User: The target is a bacterial oxidoreductase: MKKTLITGASRGIGLETAKLFLEKGWEVIGTSTTGHCKFKHPGLTIYALNLANSQSIKHFVNQLDSIDVLINNAAVLLDHWQEVKVNLDELKKTFDINVFGTIELTESCLKKINKPGQIINIASGWGAFSSNDSSHAPSYKLSKVCLNMYTKLLAERLSNIIISSFDPGWVKTDMGTQSAPKLAATVAKELYDLVHLPKKSGLFWHEGEIREW

The starting design is a 74-residue minibinder: SEEERKELMQELVEIMVDVRSGGGEGMDHLRELYREASEEDKEAFEEFAEEVKAADEDELDDIAEEFLEEYLSQ

Modelled complex:
Amino acid sequence: MKKTLITGASRGIGLETAKLFLEKGWEVIGTSTTGHCKFKHPGLTIYALNLANSQSIKHFVNQLDSIDVLINNAAVLLDHWQEVKVNLDELKKTFDINVFGTIELTESCLKKINKPGQIINIASGWGAFSSNDSSHAPSYKLSKVCLNMYTKLLAERLSNIIISSFDPGWVKTDMGTQSAPKLAATVAKELYDLVHLPKKSGLFWHEGEIREW
Amino acid sequence: SEEERKELMQELVEIMVDVRSGGGEGMDHLRELYREASEEDKEAFEEFAEEVKAADEDELDDIAEEFLEEYLSQ
């Protein structure tokens, strides 16, 4: 039986991805900051994980058995929607979760990943130089650029684990707005298909296709 | 209209939760809708956004539901 770890699994893309993998017969380990998730399933185990806290990361990884796929989905955007100036407190808080915690978790998990295995980093088109068209959300954008570079670095370093960055696009979650072009369940299907797609390591994916950085 | 105002606030709140939890690309639409809101609704939404920014991801949906229930009943 295949097992995946999905960070930020209690809502949105993370939850819909967990649901789909469970439906397909996978075991799922999910995380949320408090370890709470309203959705229950016998194949789902939810752990508390605070990516801003190294001791929380160490404690979680010590409990972790082997996994086949790591999906780094947990992230924050703390930038004010009207502001373009870098706020250093927001930058630091954003990096604590999106960059430092995600990297620490991933590095700590490497020996827990079965080979062949996979890591999928949920990035953004806003972490791509080719598609950035404004100065808004500077902390978030900087953090997603870092995550994209980390994908490239890991892919070069690791030969038996495929590392991918994934751009979900603009996604409607279950609280849902009519304006969003895509549902979280659709993204979950794209992630599931990506896991099963024969592919090279170190690429950036959007809607089943390789996209530009 | 009062109905349009309520729908706008509901959409703002829903997008904010998704954006805050890492769905950054919705933020362009958030800015567009925010411009349409009254100054009073902008102030209420700013307070909501600060609460959401400080909260854990597990709390976001509950905070949004409580805000909408309270705000739209007034």

Where does the binder sit?

Advisor: Every structure and binding effect described here is predicted by computation, and none is measured. The site consists mostly of target loops. Binder M16, M27, L30, R31, Y34, F45, E46 and A49 gather around target W81. The turn between the binder's first two helices lies against target Y140, with target L77, W126 and W170 nearby. In a more polar area, binder D18 and D61 pair with target R11, while the binder loop carrying D56 and D58 meets target S32, T33 and T34.

User: What does V19→F do in the first round?

Advisor: V19→F comes out behind in the prediction, so the starting sequence remains the working design. In helix 1, valine rests against target L77. Phenylalanine keeps that contact and adds a backbone hydrogen bond to L77, while binder G22 gains one to target A75. However, binder R20 loses its own backbone bond to L77, and both R20 and binder K53 lose their packing against target L78. The larger ring may shift how the binder sits along this loop.

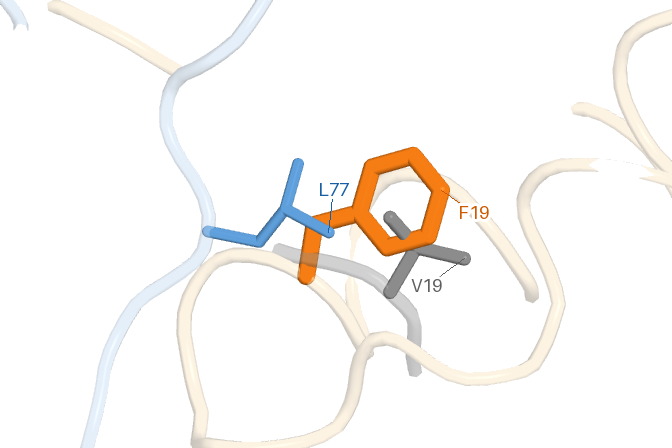
Binder V19→F beside target L77, with the old side chain gray, the new one orange and target residues blue. In every panel, a dashed line is a polar contact in that particular model; only those that persist from model to model count as bonds in the text.

User: How about D56→S?

Advisor: With D56→S the prediction is about level, and aspartate stays. This binder loop residue lies against target T33 and T34, whereas serine reaches only T33. Neither the charge nor the touch on T34 seems to matter much.

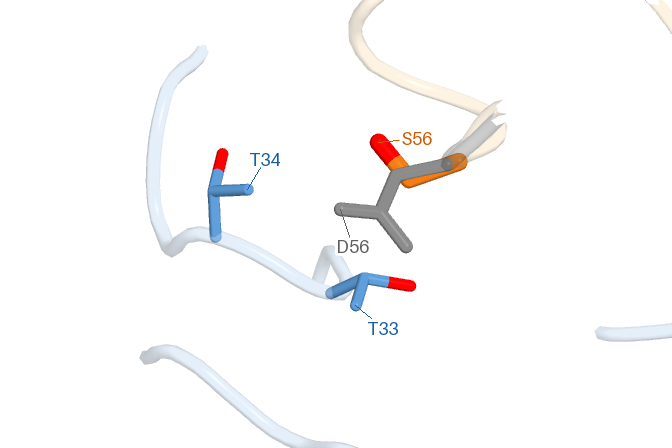
Binder D56→S with target T33 and T34.

User: What happens with G24→L?

Advisor: G24→L falls behind the working design and is dropped. At the start of helix 2, the glycine backbone hydrogen-bonds to target Y140. Leucine presses against target L77, S124, W126 and Y140, but that bond disappears, as does one from binder E25 to the backbone of target G125. Making room for a bulky side chain probably costs more than the added packing returns.

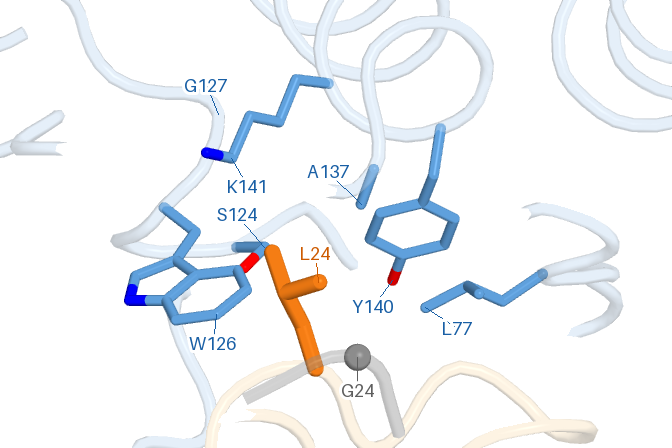
Binder G24→L among target L77, S124, W126 and Y140.

User: And Y34→S, further along that helix?

Advisor: The prediction puts Y34→S far behind, so tyrosine is retained. Its ring lies against target W81 and Q82, and serine keeps only W81. Binder R31 also loses its hydrogen bond to the W81 backbone, binder E46 trades packing on W81 for a hydrogen bond, and binder M27 leaves target A137. A new contact between binder I15 and target W170 does not compensate. The large aromatic side chain likely supports the whole cluster around W81.

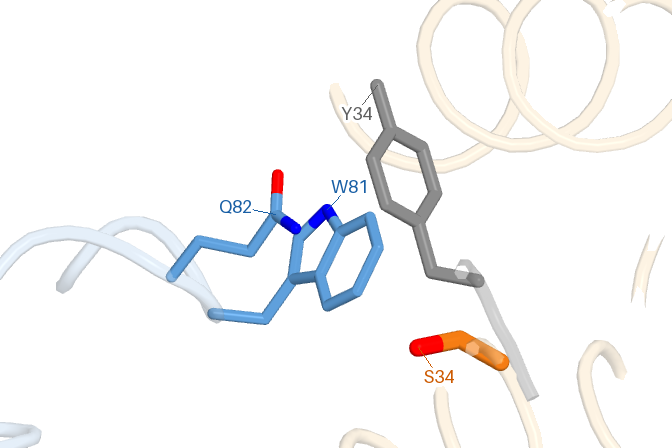
Binder Y34→S next to target W81 and Q82.

User: Where does D18→T land?

Advisor: D18→T finishes roughly even and is not adopted. In helix 1, aspartate forms a salt bridge with target R11 and a hydrogen bond with target T173, while threonine has no lasting contact. The contacts do not explain why this costs so little, though binder D61 offers R11 another partner.

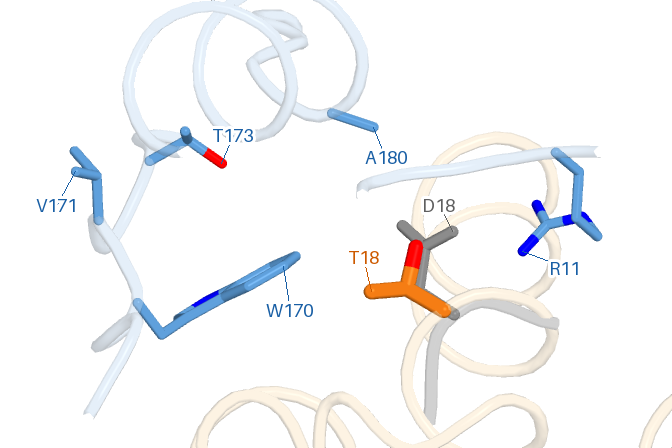
Binder D18→T near target R11 and T173.

User: What about E57→D?

Advisor: E57→D comes out ahead in the prediction and enters the working design. In the loop between helices 3 and 4, glutamate only grazes the target around S10 and S32. Aspartate, one carbon shorter, settles against target S32 and hydrogen-bonds to both the side chain and backbone of target T33. Its binder neighbor D58 gains packing against target S32 and H36, plus a bond to the H36 backbone. Since the charge is unchanged, the gain plausibly comes from a closer fit to this hydroxyl-rich stretch.

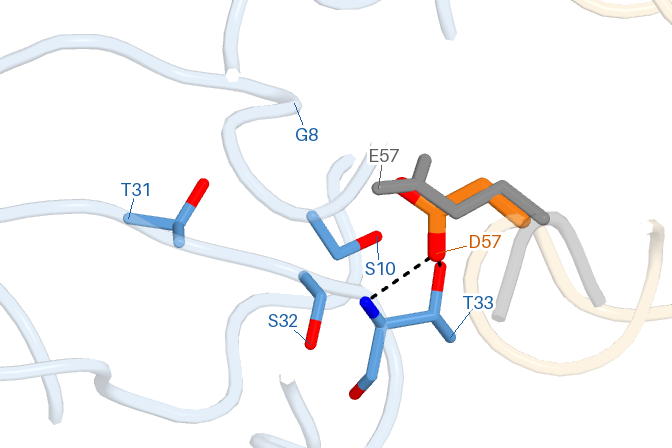
Binder E57→D with target G8, S10, T31, S32 and T33.

User: How does K53→R compare?

Advisor: K53→R about ties with the new working design, and lysine stays. From helix 3, lysine lies against target L78 and forms a salt bridge with target E90. Arginine merely brushes L78, which suggests that the bridge contributes little.

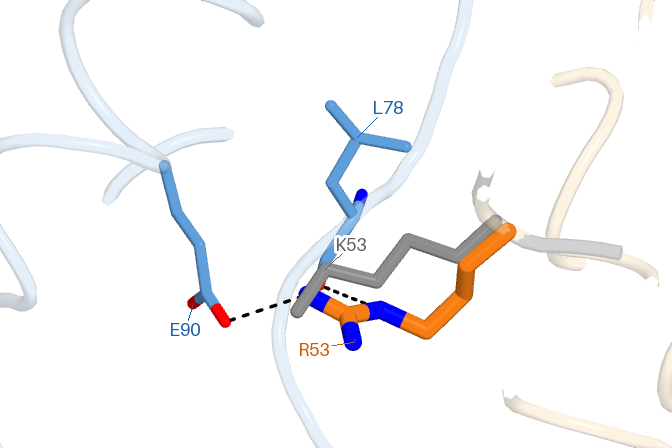
Binder K53→R beside target L78 and E90.

User: And D62→N?

Advisor: D62→N leaves the prediction essentially unchanged and is not carried forward. The salt bridge from this helix 4 residue to target K38 becomes a hydrogen bond. A neutral polar partner appears to serve that lysine about as well.

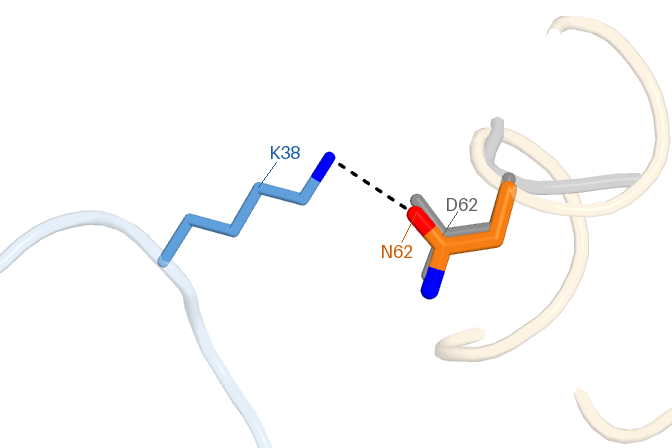
Binder D62→N facing target K38.

User: What comes of G23→A?

Advisor: G23→A moves ahead in the prediction and joins D57 in the working design. Glycine, in the turn before helix 2, has no stable target contact, and alanine only skims target Y140 and V171. Elsewhere, binder D28 gains contact with target W126, binder H29 loses target S179, and binder E14 comes near the like charge of target D174. These shifts do not clearly explain the gain. Alanine restricts the backbone more than glycine does, so it may steady the turn.

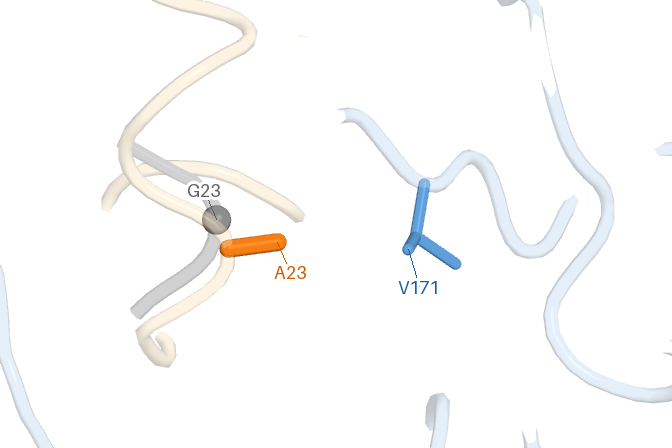
Binder G23→A near target V171.

User: With alanine next door, how does G24→L fare?

Advisor: G24→L again comes out behind, and glycine remains. Leucine now contacts target L77, W126, Y140 and K141. As before, the backbone bond to Y140 and the bond from binder E25 to target G125 vanish, and this time binder M27 also loses target W126. The repeated losses support the idea that leucine crowds this spot.

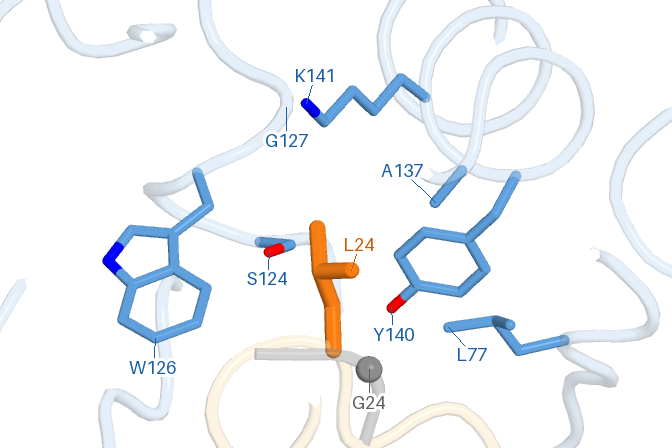
Binder G24→L among target L77, W126, Y140 and K141.

User: And K53→R on this working design?

Advisor: Once more K53→R is about level and is not kept. Here arginine preserves the salt bridge with target E90 and hydrogen-bonds to the backbone of target L78, in place of lysine's packing. Arginine thus fares alike with or without the bridge, so this contact looks secondary.

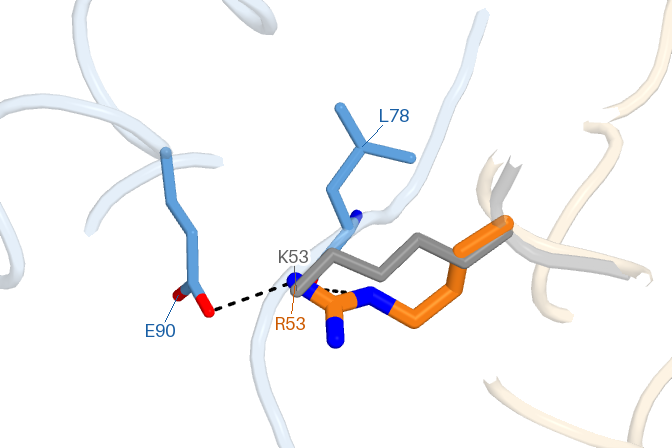
Binder K53→R with target L78 and E90.

User: What does the charge reversal E70→K do?

Advisor: E70→K makes no real difference in the prediction, so glutamate stays. Neither residue holds a target contact from this position in helix 4. Binder R20 picks up packing against target L78, with no evident benefit.

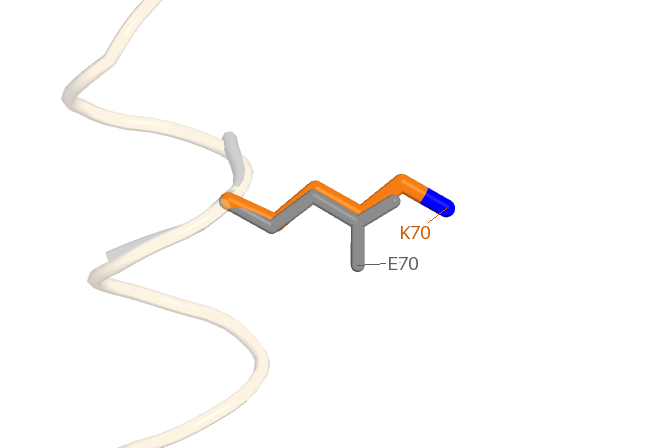
Binder E70→K, with no target residue close enough to draw.

User: How about M27→L?

Advisor: M27→L runs about even with the working design, which keeps methionine. From helix 2, methionine touches target L77, W81, W126, H136 and A137. Leucine retains the first three, and binder E14 moves away from target D174. Hydrophobic contact with the leucine and two tryptophans may be the main job of this position.

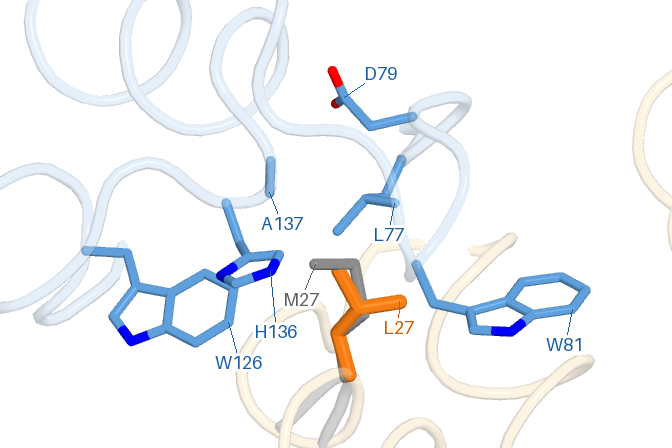
Binder M27→L among target L77, W81, W126, H136 and A137.

User: And L72→K?

Advisor: L72→K lands neither ahead nor behind, and leucine is retained. This helix 4 position makes no persistent target contact with either side chain. Binder E25 gains a hydrogen bond to the backbone of target W170, without changing the outcome.

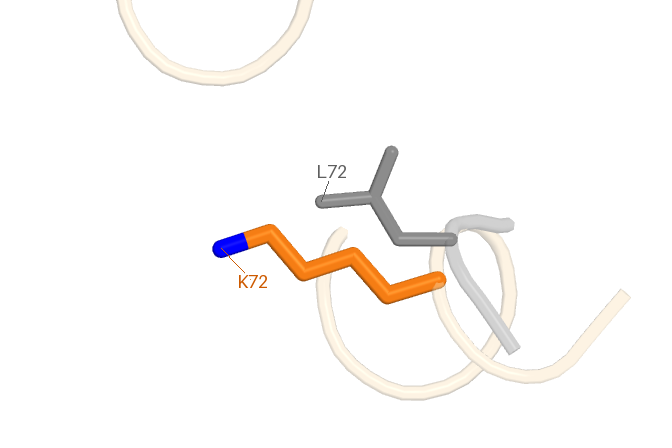
Binder L72→K, with no target residue within drawing range.

User: What about G26→D?

Advisor: G26→D comes out behind in the prediction and is set aside. Glycine, in helix 2, only brushes target W170. Aspartate rests against target V171 and bonds to its backbone, but hydrogen bonds from binder E25 to target S124 and from binder R31 to the target W81 backbone are lost. Binder E14 also leaves the like charge of target D174, evidently without making up the difference. The added side chain may nudge helix 2 out of place, though size and charge cannot be separated here.

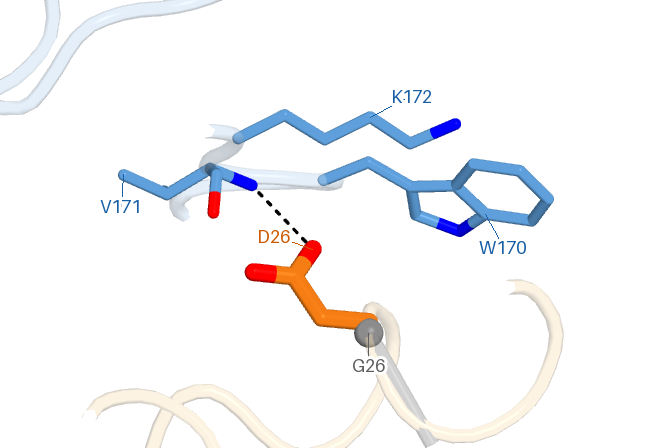
Binder G26→D beside target W170, V171 and K172.

User: Which design is best overall?

Advisor: The design carrying E57→D and G23→A, which comes out ahead of the start and has a confidently predicted interface: SEEERKELMQELVEIMVDVRSGAGEGMDHLRELYREASEEDKEAFEEFAEEVKAADDDELDDIAEEFLEEYLSQ

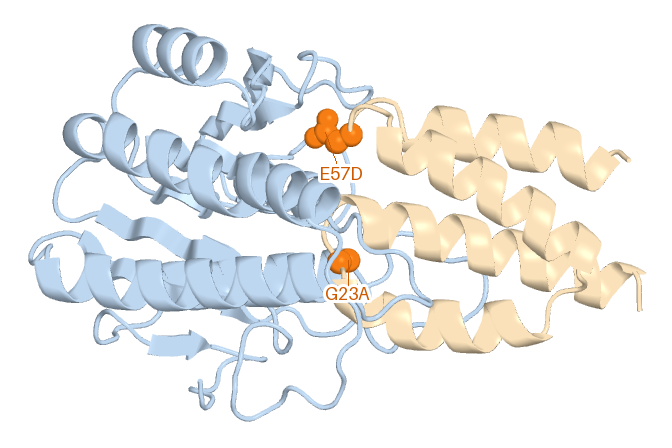
The whole final complex, with the target pale blue, the binder pale orange and the side chains of binder A23 and D57 as orange spheres.

User: What does this target want from a binder?

Advisor: The predictions favor a broad, largely hydrophobic cradle for target W81. Tyrosine does far better than serine at binder position 34, while either methionine or leucine serves at 27. Near target Y140 and W126, they favor small binder residues: alanine at 23 and glycine at 24 and 26, which seem to let binder E25 reach target S124 and G125. Along target S32 to H36, they favor short hydrogen-bonding side chains, with aspartate over glutamate at binder 57, next to D58.

Individual salt bridges from binder positions 18, 53 and 62 appear dispensable, and positions 56, 70 and 72 tolerate the mutations tried. The changes to avoid, by these predictions, are serine at 34, phenylalanine at 19, leucine at 24 and aspartate at 26. The last three each add contacts of their own but cost other binder residues their hydrogen bonds to the target.